# Changing a nanobody's side chains against a Chloroflexota protein

The target was a virulence factor domain-containing protein from Chloroflexota, possibly a single domain of it.

Target sequence: MFLRILNLKVRIMYWKEIPVQVQATDDSETQSLQLEPRFQEAVDAVSMMEGSYGSDEYLDAWEWGEYTEIQGELSEVLKLVANRYNKGMPRDFVSKLRDLHRDGSRKTRPGSIDGWIKSD

Starting nanobody, numbered sequentially along the chain: ELQLVESGGGLVQAGGSLTVSCAASGRTISTIEIGWSRQAPGKERELVAGITATGKIYYADTVKGRFTISRDNAKNTLYLQMNSLKPEDTAMYYCAAAAFDAGGRMKRYWGQGTQVTVSG

Co-folded model of the target and the binder:
Amino acid sequence: MFLRILNLKVRIMYWKEIPVQVQATDDSETQSLQLEPRFQEAVDAVSMMEGSYGSDEYLDAWEWGEYTEIQGELSEVLKLVANRYNKGMPRDFVSKLRDLHRDGSRKTRPGSIDGWIKSD
Amino acid sequence: ELQLVESGGGLVQAGGSLTVSCAASGRTISTIEIGWSRQAPGKERELVAGITATGKIYYADTVKGRFTISRDNAKNTLYLQMNSLKPEDTAMYYCAAAAFDAGGRMKRYWGQGTQVTVSG
């Protein structure tokens, strides 16, 4: 019995710069994995802080980041990528976003805070 | 597909109380953003109250202390209890939800609305 090693296309669902879900596809199958609850909780907190909650801006800000290619087994790659966010995003990232928002330096595009993730 | 049907609207005297309901079908509401918006004739639709995907409750300032949002997950039904009603609360009340569709896009779902008219 062999593990099926394929070129997977992986992307992240964001609300503005906040990641919430990982999706992977291999041409025939697509699977998704939600990140830990603290990421959706961050969306709720930041949308209320910035005043966009309940507006069209809030809804329009949900978007997929760019695909990356990763070789591996679909369910294992999903867990690996999700763990990068779940374990690596600083526990205080919402406070950092609030500070950046207040000083006008917040960058709200998908992937803008992925550099905060600690590797390994 | 998610469908939302409001009921319970009607005519009520100023100072009175009324509960409106939103029956959901096709999808459970326990893990999605759902809430109430209202629109008076000639005015913009406004968010009145909401429950976020993580269960946090929001109220517009104009209804805080008078309105209570709740849901019954077993009945898949959202409620709005309205107390101390004022003529300014006269509007069509819409149940609204935000959820990802099968294509991975955030989509807003609306009910048909239920009319609330406050006299006196």

All structures and effects on binding described here were computed, not measured.

## Round 1: G104R

G104R, in the binder's CDR3 loop, was predicted to be deleterious. Gly104 had made a backbone hydrogen bond to the target's Trp64, whereas the arginine variant could not be placed reliably. A large side chain may have been hard to accommodate where glycine had allowed a close approach.

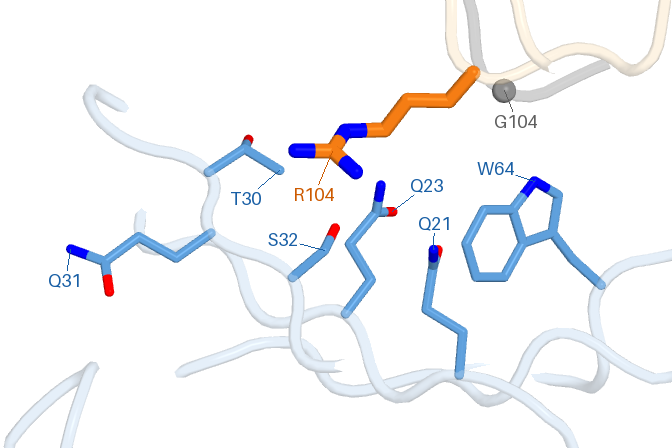
G104R overlaid on the earlier pose, with the old residue in gray, the new one in orange and target residues, including Gln21, Gln23 and Trp64, in blue. These views use one predicted model apiece and draw its polar contacts as dashes; only those that persist from model to model count as bonds in the text.

## Round 2: R108F

With R108F in CDR3, the nanobody was predicted to bind worse than the starting design. Arg108 had rested against the target's Leu59. Phenylalanine might seem a natural partner for leucine, but no dependable pose emerged to show why the exchange fell short.

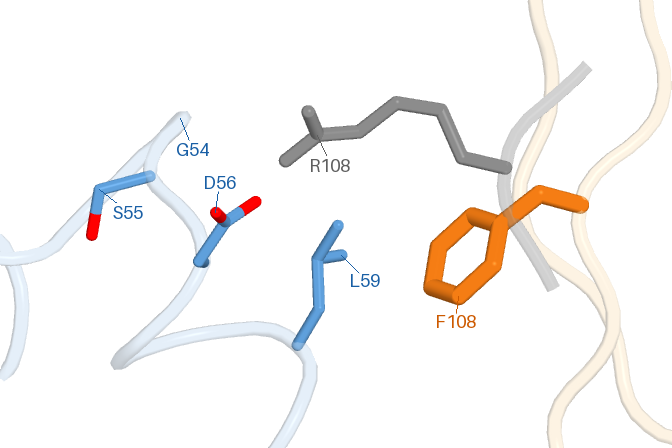
R108F beside target residues Gly54, Ser55, Asp56 and Leu59.

## Round 3: T52A

The CDR2 change T52A was expected to reduce affinity. Thr52 had hydrogen-bonded to the target's Asp44 and lain against both Asp44 and Tyr53. The variant's contacts were uncertain, but alanine lacks the hydroxyl group and some of the bulk that probably made threonine useful.

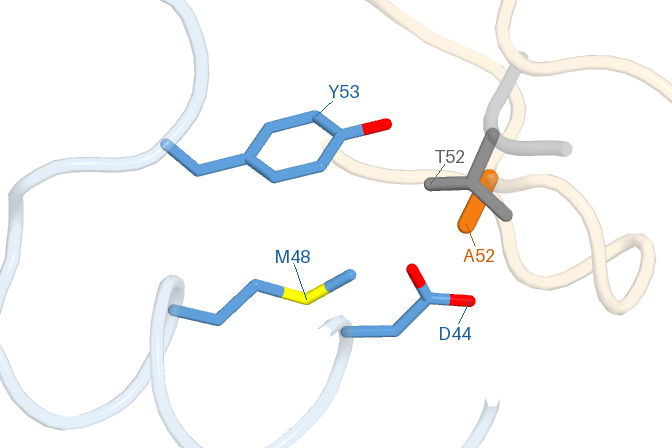
T52A with the target's Asp44, Met48 and Tyr53.

## Round 4: T52K

T52K weakened the modelled interaction. Lysine could in principle have replaced threonine's hydrogen bond with a salt bridge to the target's Asp44, but no trustworthy structure supported this. With both a smaller and a longer residue disfavored, the site seemed to suit a compact, polar side chain.

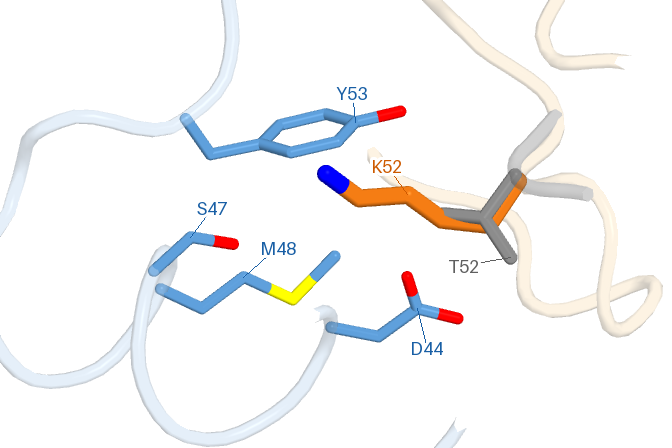
T52K superimposed on the earlier pose, near target residues Asp44, Ser47, Met48 and Tyr53.

## Round 5: F100V and R108K

Together, F100V and R108K in CDR3 were predicted to be deleterious. Phe100 had packed against the target's Met13 and Trp62, and Arg108 against its Leu59. Valine gave up the aromatic ring while lysine kept the positive charge, but neither could be located with confidence, and their effects could not be separated.

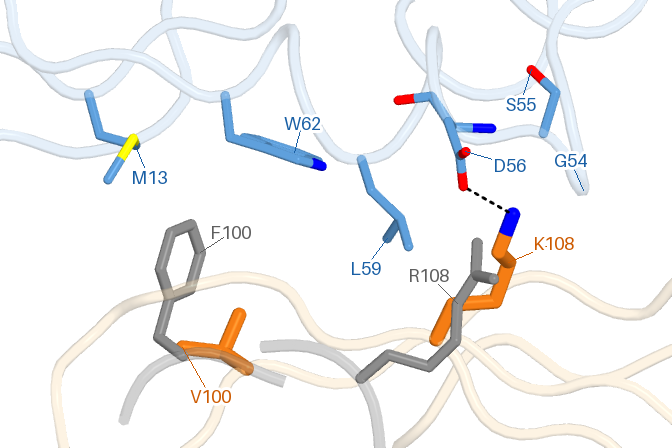
F100V and R108K among target residues including Met13, Asp56, Leu59 and Trp62.

## Round 6: T54Q and Y58V

A variant with T54Q and Y58V in CDR2 was predicted to bind worse. The binder's Thr54 had touched the target's Gln40 and Glu41 and hydrogen-bonded to its Asp44, while the binder's Tyr58 had leaned on the target's Tyr53. The new arrangement was unresolved, so the longer glutamine, the missing ring or both could have been responsible.

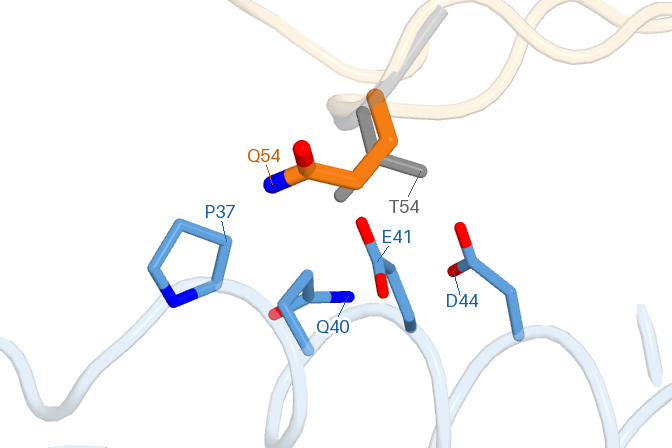
T54Q next to the target's Pro37, Gln40, Glu41 and Asp44.

## Round 7: E33W

E33W, in CDR1, was expected to reduce affinity, so the starting sequence remained the best design so far. Glu33 had contacted the target's Tyr53 and hydrogen-bonded to its Tyr58. Tryptophan gave no reliable pose, suggesting that aromatic neighbors alone did not make this a good site for a bulky ring.

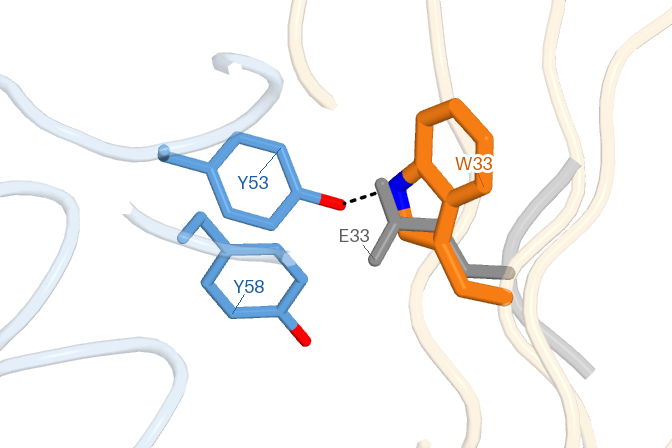
E33W alongside target residues Tyr53 and Tyr58.

## Round 8: E33R

The modelled interaction got stronger with E33R, and the change was carried forward. Like the glutamate, Arg33 hydrogen-bonded to the target's Tyr58, but it also formed a salt bridge with Asp44, hydrogen-bonded to Gln40 and packed against Trp62 of the target.

Replacing a negative charge with a long, positive side chain within reach of an aspartate probably explained the gain. There were costs elsewhere: the binder's Thr52 lost its hydrogen bond to Asp44 and its contact with Tyr53, and the binder's Thr54 no longer rested on Gln40.

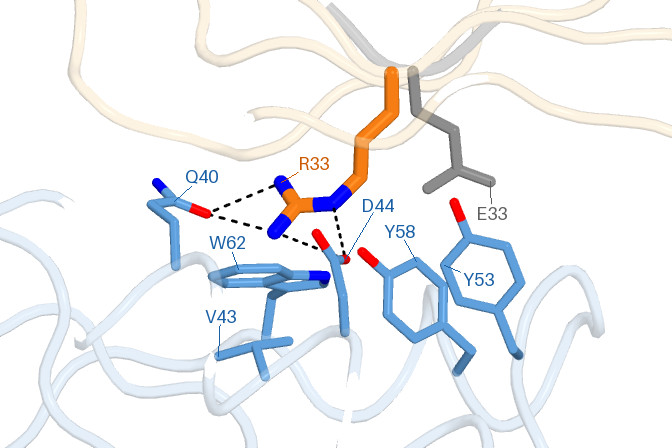
E33R with the target's Gln40, Asp44, Tyr53, Tyr58 and Trp62.

## Round 9: F100I and G104D

Adding F100I and G104D to the Arg33 design was predicted to be strongly deleterious. Phe100 had lain against the target's Met13 and Trp62, while Gly104 by now only grazed its Met13 and Trp64. The variant had no credible placement. Losing the flat ring, or replacing a flexible glycine with a charged residue, may have disturbed CDR3.

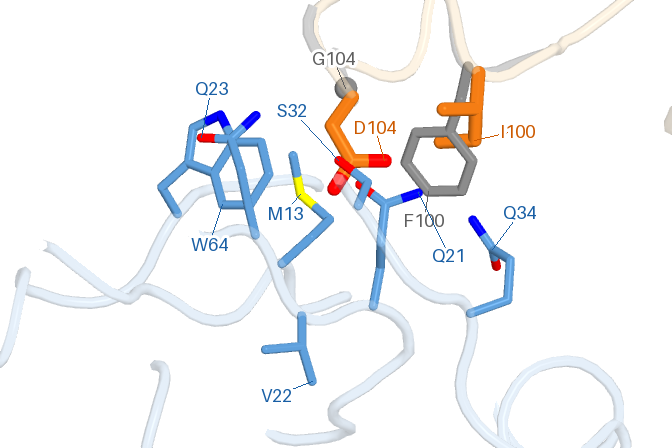
F100I and G104D overlaid on the earlier pose, with target residues including Met13, Gln21 and Trp64.

## Round 10: I34V and A98Y

The pair I34V and A98Y was expected to enhance affinity greatly, and both changes joined Arg33 in the best design so far. In CDR3, Ala98 had only brushed the target's Leu59. Tyr98 packed against the target's Gly54, Tyr58 and Leu59 and hydrogen-bonded to the Gly54 backbone. The binder's Arg33 also gained contact with the target's Tyr53, as did the binder's Met106 with Leu59.

Position 34, in CDR1, had no lasting target contact as either isoleucine or valine. Tyrosine filling unused space was therefore the likelier explanation, although this round alone could not divide the credit.

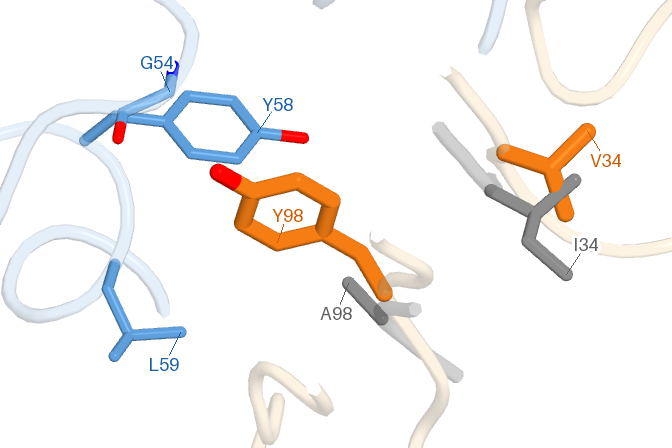
A98Y and I34V, shown with target residues Gly54, Tyr58 and Leu59.

## Round 11: Y98V

With Y98V, the design was predicted to bind far worse. Val98 kept none of the tyrosine's steady contacts, and the packing of the binder's Arg33 on the target's Tyr53 and of its Met106 on Leu59 also vanished. Because Val34 was still present, this comparison isolated the value of Tyr98. Valine was apparently too short to reach the target.

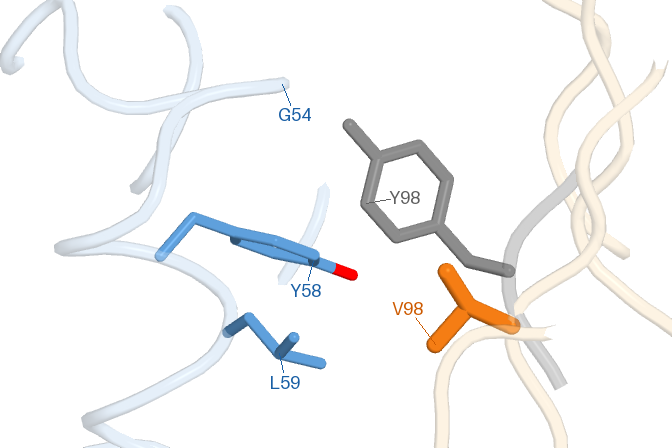
Y98V facing the target's Gly54, Tyr58 and Leu59.

## Round 12: Y98R

Y98R made the modelled interaction much weaker. Arg98 did reach the target, packing against Tyr53, Tyr58 and Leu59 and hydrogen-bonding to Tyr53, and the binder's Arg108 gained a hydrogen bond to the backbone of the target's Ser55. However, the tyrosine's packing and hydrogen bond at the target's Gly54 were gone. Length and alternative contacts seemed a poor substitute for a rigid ring with a well-placed hydroxyl.

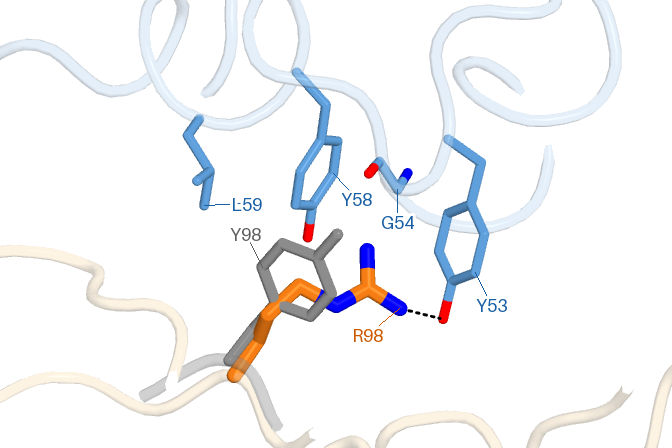
Y98R near target residues Tyr53, Gly54, Tyr58 and Leu59.

## Round 13: R33P and Y98A

Combining R33P with Y98A was expected to reduce affinity sharply. Arg33 had engaged the target's Gln40, Asp44, Tyr53, Tyr58 and Trp62, whereas proline merely skimmed the tyrosines. Ala98 lost the hold on the target's Gly54 and Tyr58 and scarcely reached Leu59. The binder's framework residue Leu47 gained contact with Gly54, which apparently fell well short of replacing the two large side chains.

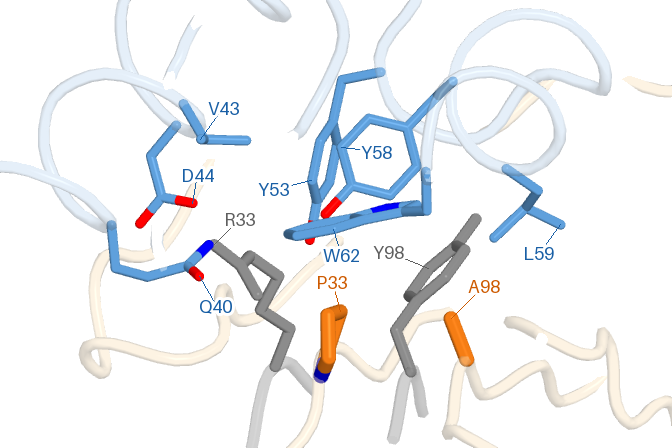
R33P and Y98A with target residues including Gln40, Asp44, Tyr58 and Leu59.

## Round 14: Y98K

Y98K was predicted to be highly deleterious, and Tyr98 stayed. No convincing pose showed what replaced its contacts with the target's Gly54, Tyr58 and Leu59. The result nevertheless fitted the inference from valine and arginine that this site favored tyrosine's shape and hydrogen-bonding geometry.

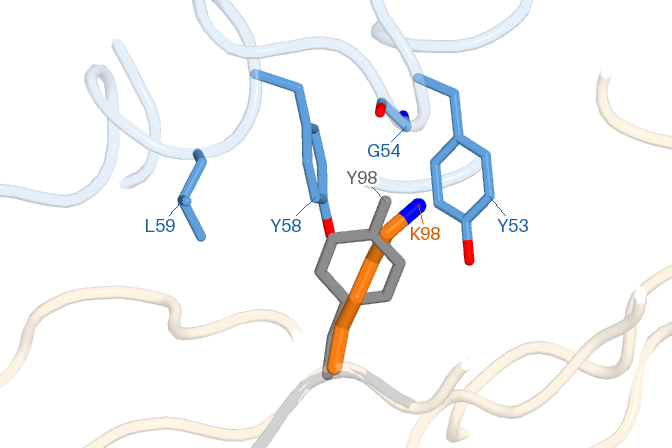
Y98K superimposed on the earlier pose, beside the target's Tyr53, Gly54, Tyr58 and Leu59.

## Round 15: R105E

The CDR3 change R105E was predicted to be beneficial and became part of the best design so far. Arg105 had made no persistent target contact, but Glu105 hydrogen-bonded to the target's Trp64. A carboxylate can accept a hydrogen bond from a donor such as tryptophan's ring NH, which arginine's side chain cannot do. That bond plausibly outweighed the lost contact between the binder's Met106 and the target's Leu59.

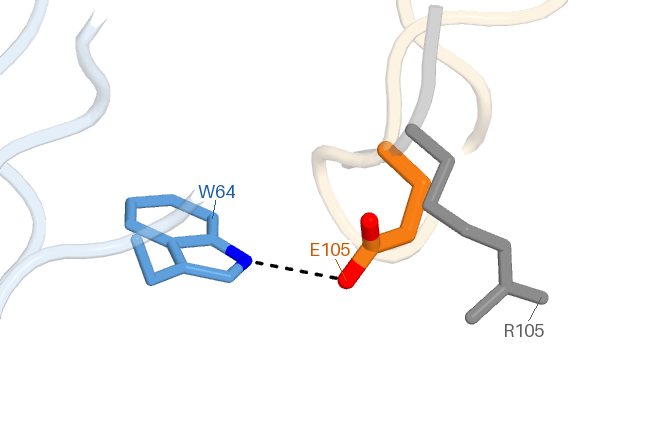
R105E and the target's Trp64.

## Round 16: E105K

After E105K, the nanobody was predicted to bind worse, so glutamate was retained. The hydrogen bond to the target's Trp64 disappeared, and Lys105 found no stable partner. Lysine, like the original arginine, is a positively charged donor, which supported the idea that this position suited an acceptor or a negative charge.

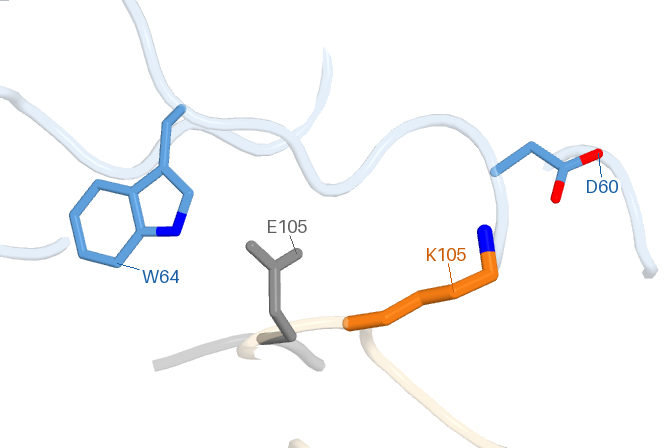
E105K with target residues Asp60 and Trp64.

## Round 17: I51L and R108I

The modelled interaction got much weaker with I51L and R108I, and neither was kept. In the best design so far, Arg108 formed a salt bridge with the target's Asp56 and lay against its Leu59. Isoleucine preserved only the packing. In CDR2, Ile51 had no steady target contact, and Leu51 just grazed the target's Tyr53.

The binder's Tyr98 also lost its hydrogen bond to the target's Gly54, although Phe100 gained contact with the target's Val20 and Gly104 made a backbone hydrogen bond to its Gln21. The missing polar contacts at Gly54 and Asp56 offered a likely explanation, but neither change was tested alone.

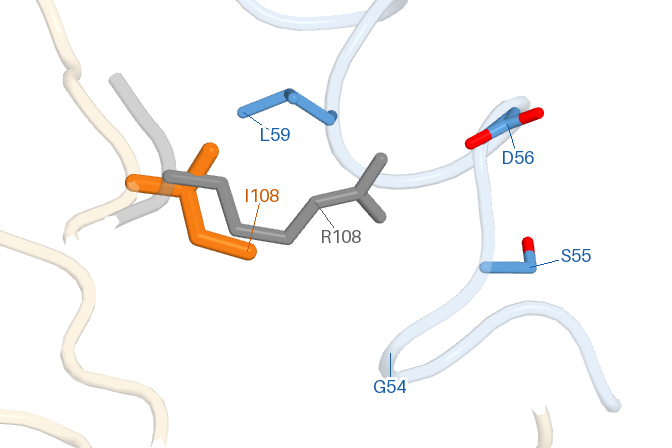
R108I beside the target's Gly54, Ser55, Asp56 and Leu59.

## Round 18: Y58H and F100L

Y58H with F100L was expected to reduce affinity, and the pair was not adopted. At binder position 58, histidine preserved the tyrosine's packing against the target's Met48 and Tyr53. Leu100 only brushed the target's Met13 and Gln21, where phenylalanine had rested on Met13 and Trp62.

The binder's Glu105 also lost its bond to Trp64, while Met106 regained contact with the target's Leu59 and Arg108 hydrogen-bonded to its Gly54 backbone. These contacts pointed toward position 100 as the cause, without excluding a cost from histidine.

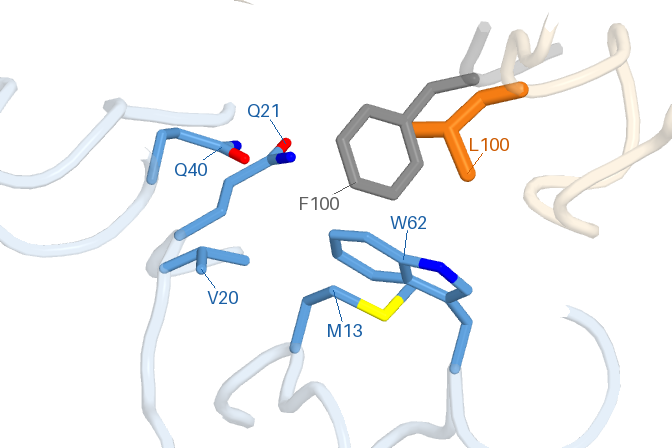
F100L among target residues Met13, Val20, Gln21, Gln40 and Trp62.

## The design with E33R, I34V, A98Y and R105E

The best design overall came from round 15. It was predicted to bind far better than the starting nanobody, and its interface was modelled with confidence.

Final sequence: ELQLVESGGGLVQAGGSLTVSCAASGRTISTIRVGWSRQAPGKERELVAGITATGKIYYADTVKGRFTISRDNAKNTLYLQMNSLKPEDTAMYYCAAYAFDAGGEMKRYWGQGTQVTVSG

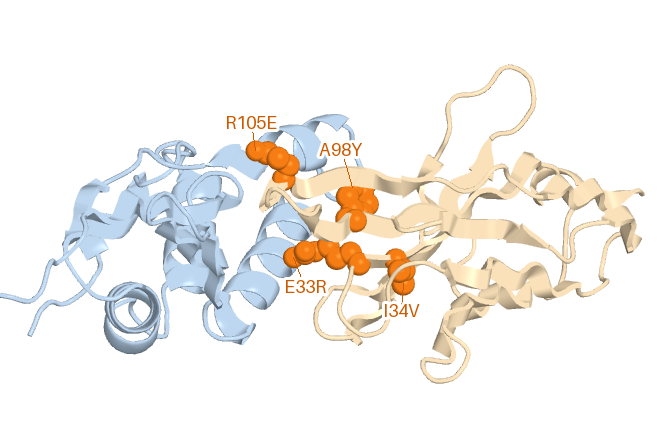
The whole final complex, with the target in pale blue, the binder in pale orange and the side chains that differ from the start as orange spheres.

## What the predictions favored against this target

The clearest preferences were at binder positions 33, 98 and 105. Position 33 favored arginine, which paired with the target's Asp44, hydrogen-bonded to its Gln40 and Tyr58, and lay against its Tyr53 and Trp62. Position 98 favored tyrosine, which covered the target's Tyr58 and Leu59 while bonding to its Gly54 backbone. Position 105 favored glutamate as a hydrogen-bond partner for the target's Trp64. Val34 was carried along, and its own contribution remained unknown.

Several original binder residues supported these. The predictions favored keeping a compact Thr52 beside the target's Asp44, and Arg108 beside its Asp56 and Leu59. An aromatic Phe100 against Met13 and Trp62 also appeared useful, although it was only ever changed alongside another residue. The binder's Leu47 and Tyr58 rested on the target's Tyr53, its Thr54 on Glu41 and its Met106 on Trp62.

The predictions argued against short or positively charged side chains at binder position 98, positive ones at 105, tryptophan at 33, alanine or lysine at 52, and hydrophobic replacements at 108. Variants that put a charged residue in place of Gly104 were also disfavored. Extra bulk or charge appeared to help where it met a suitable partner on the target.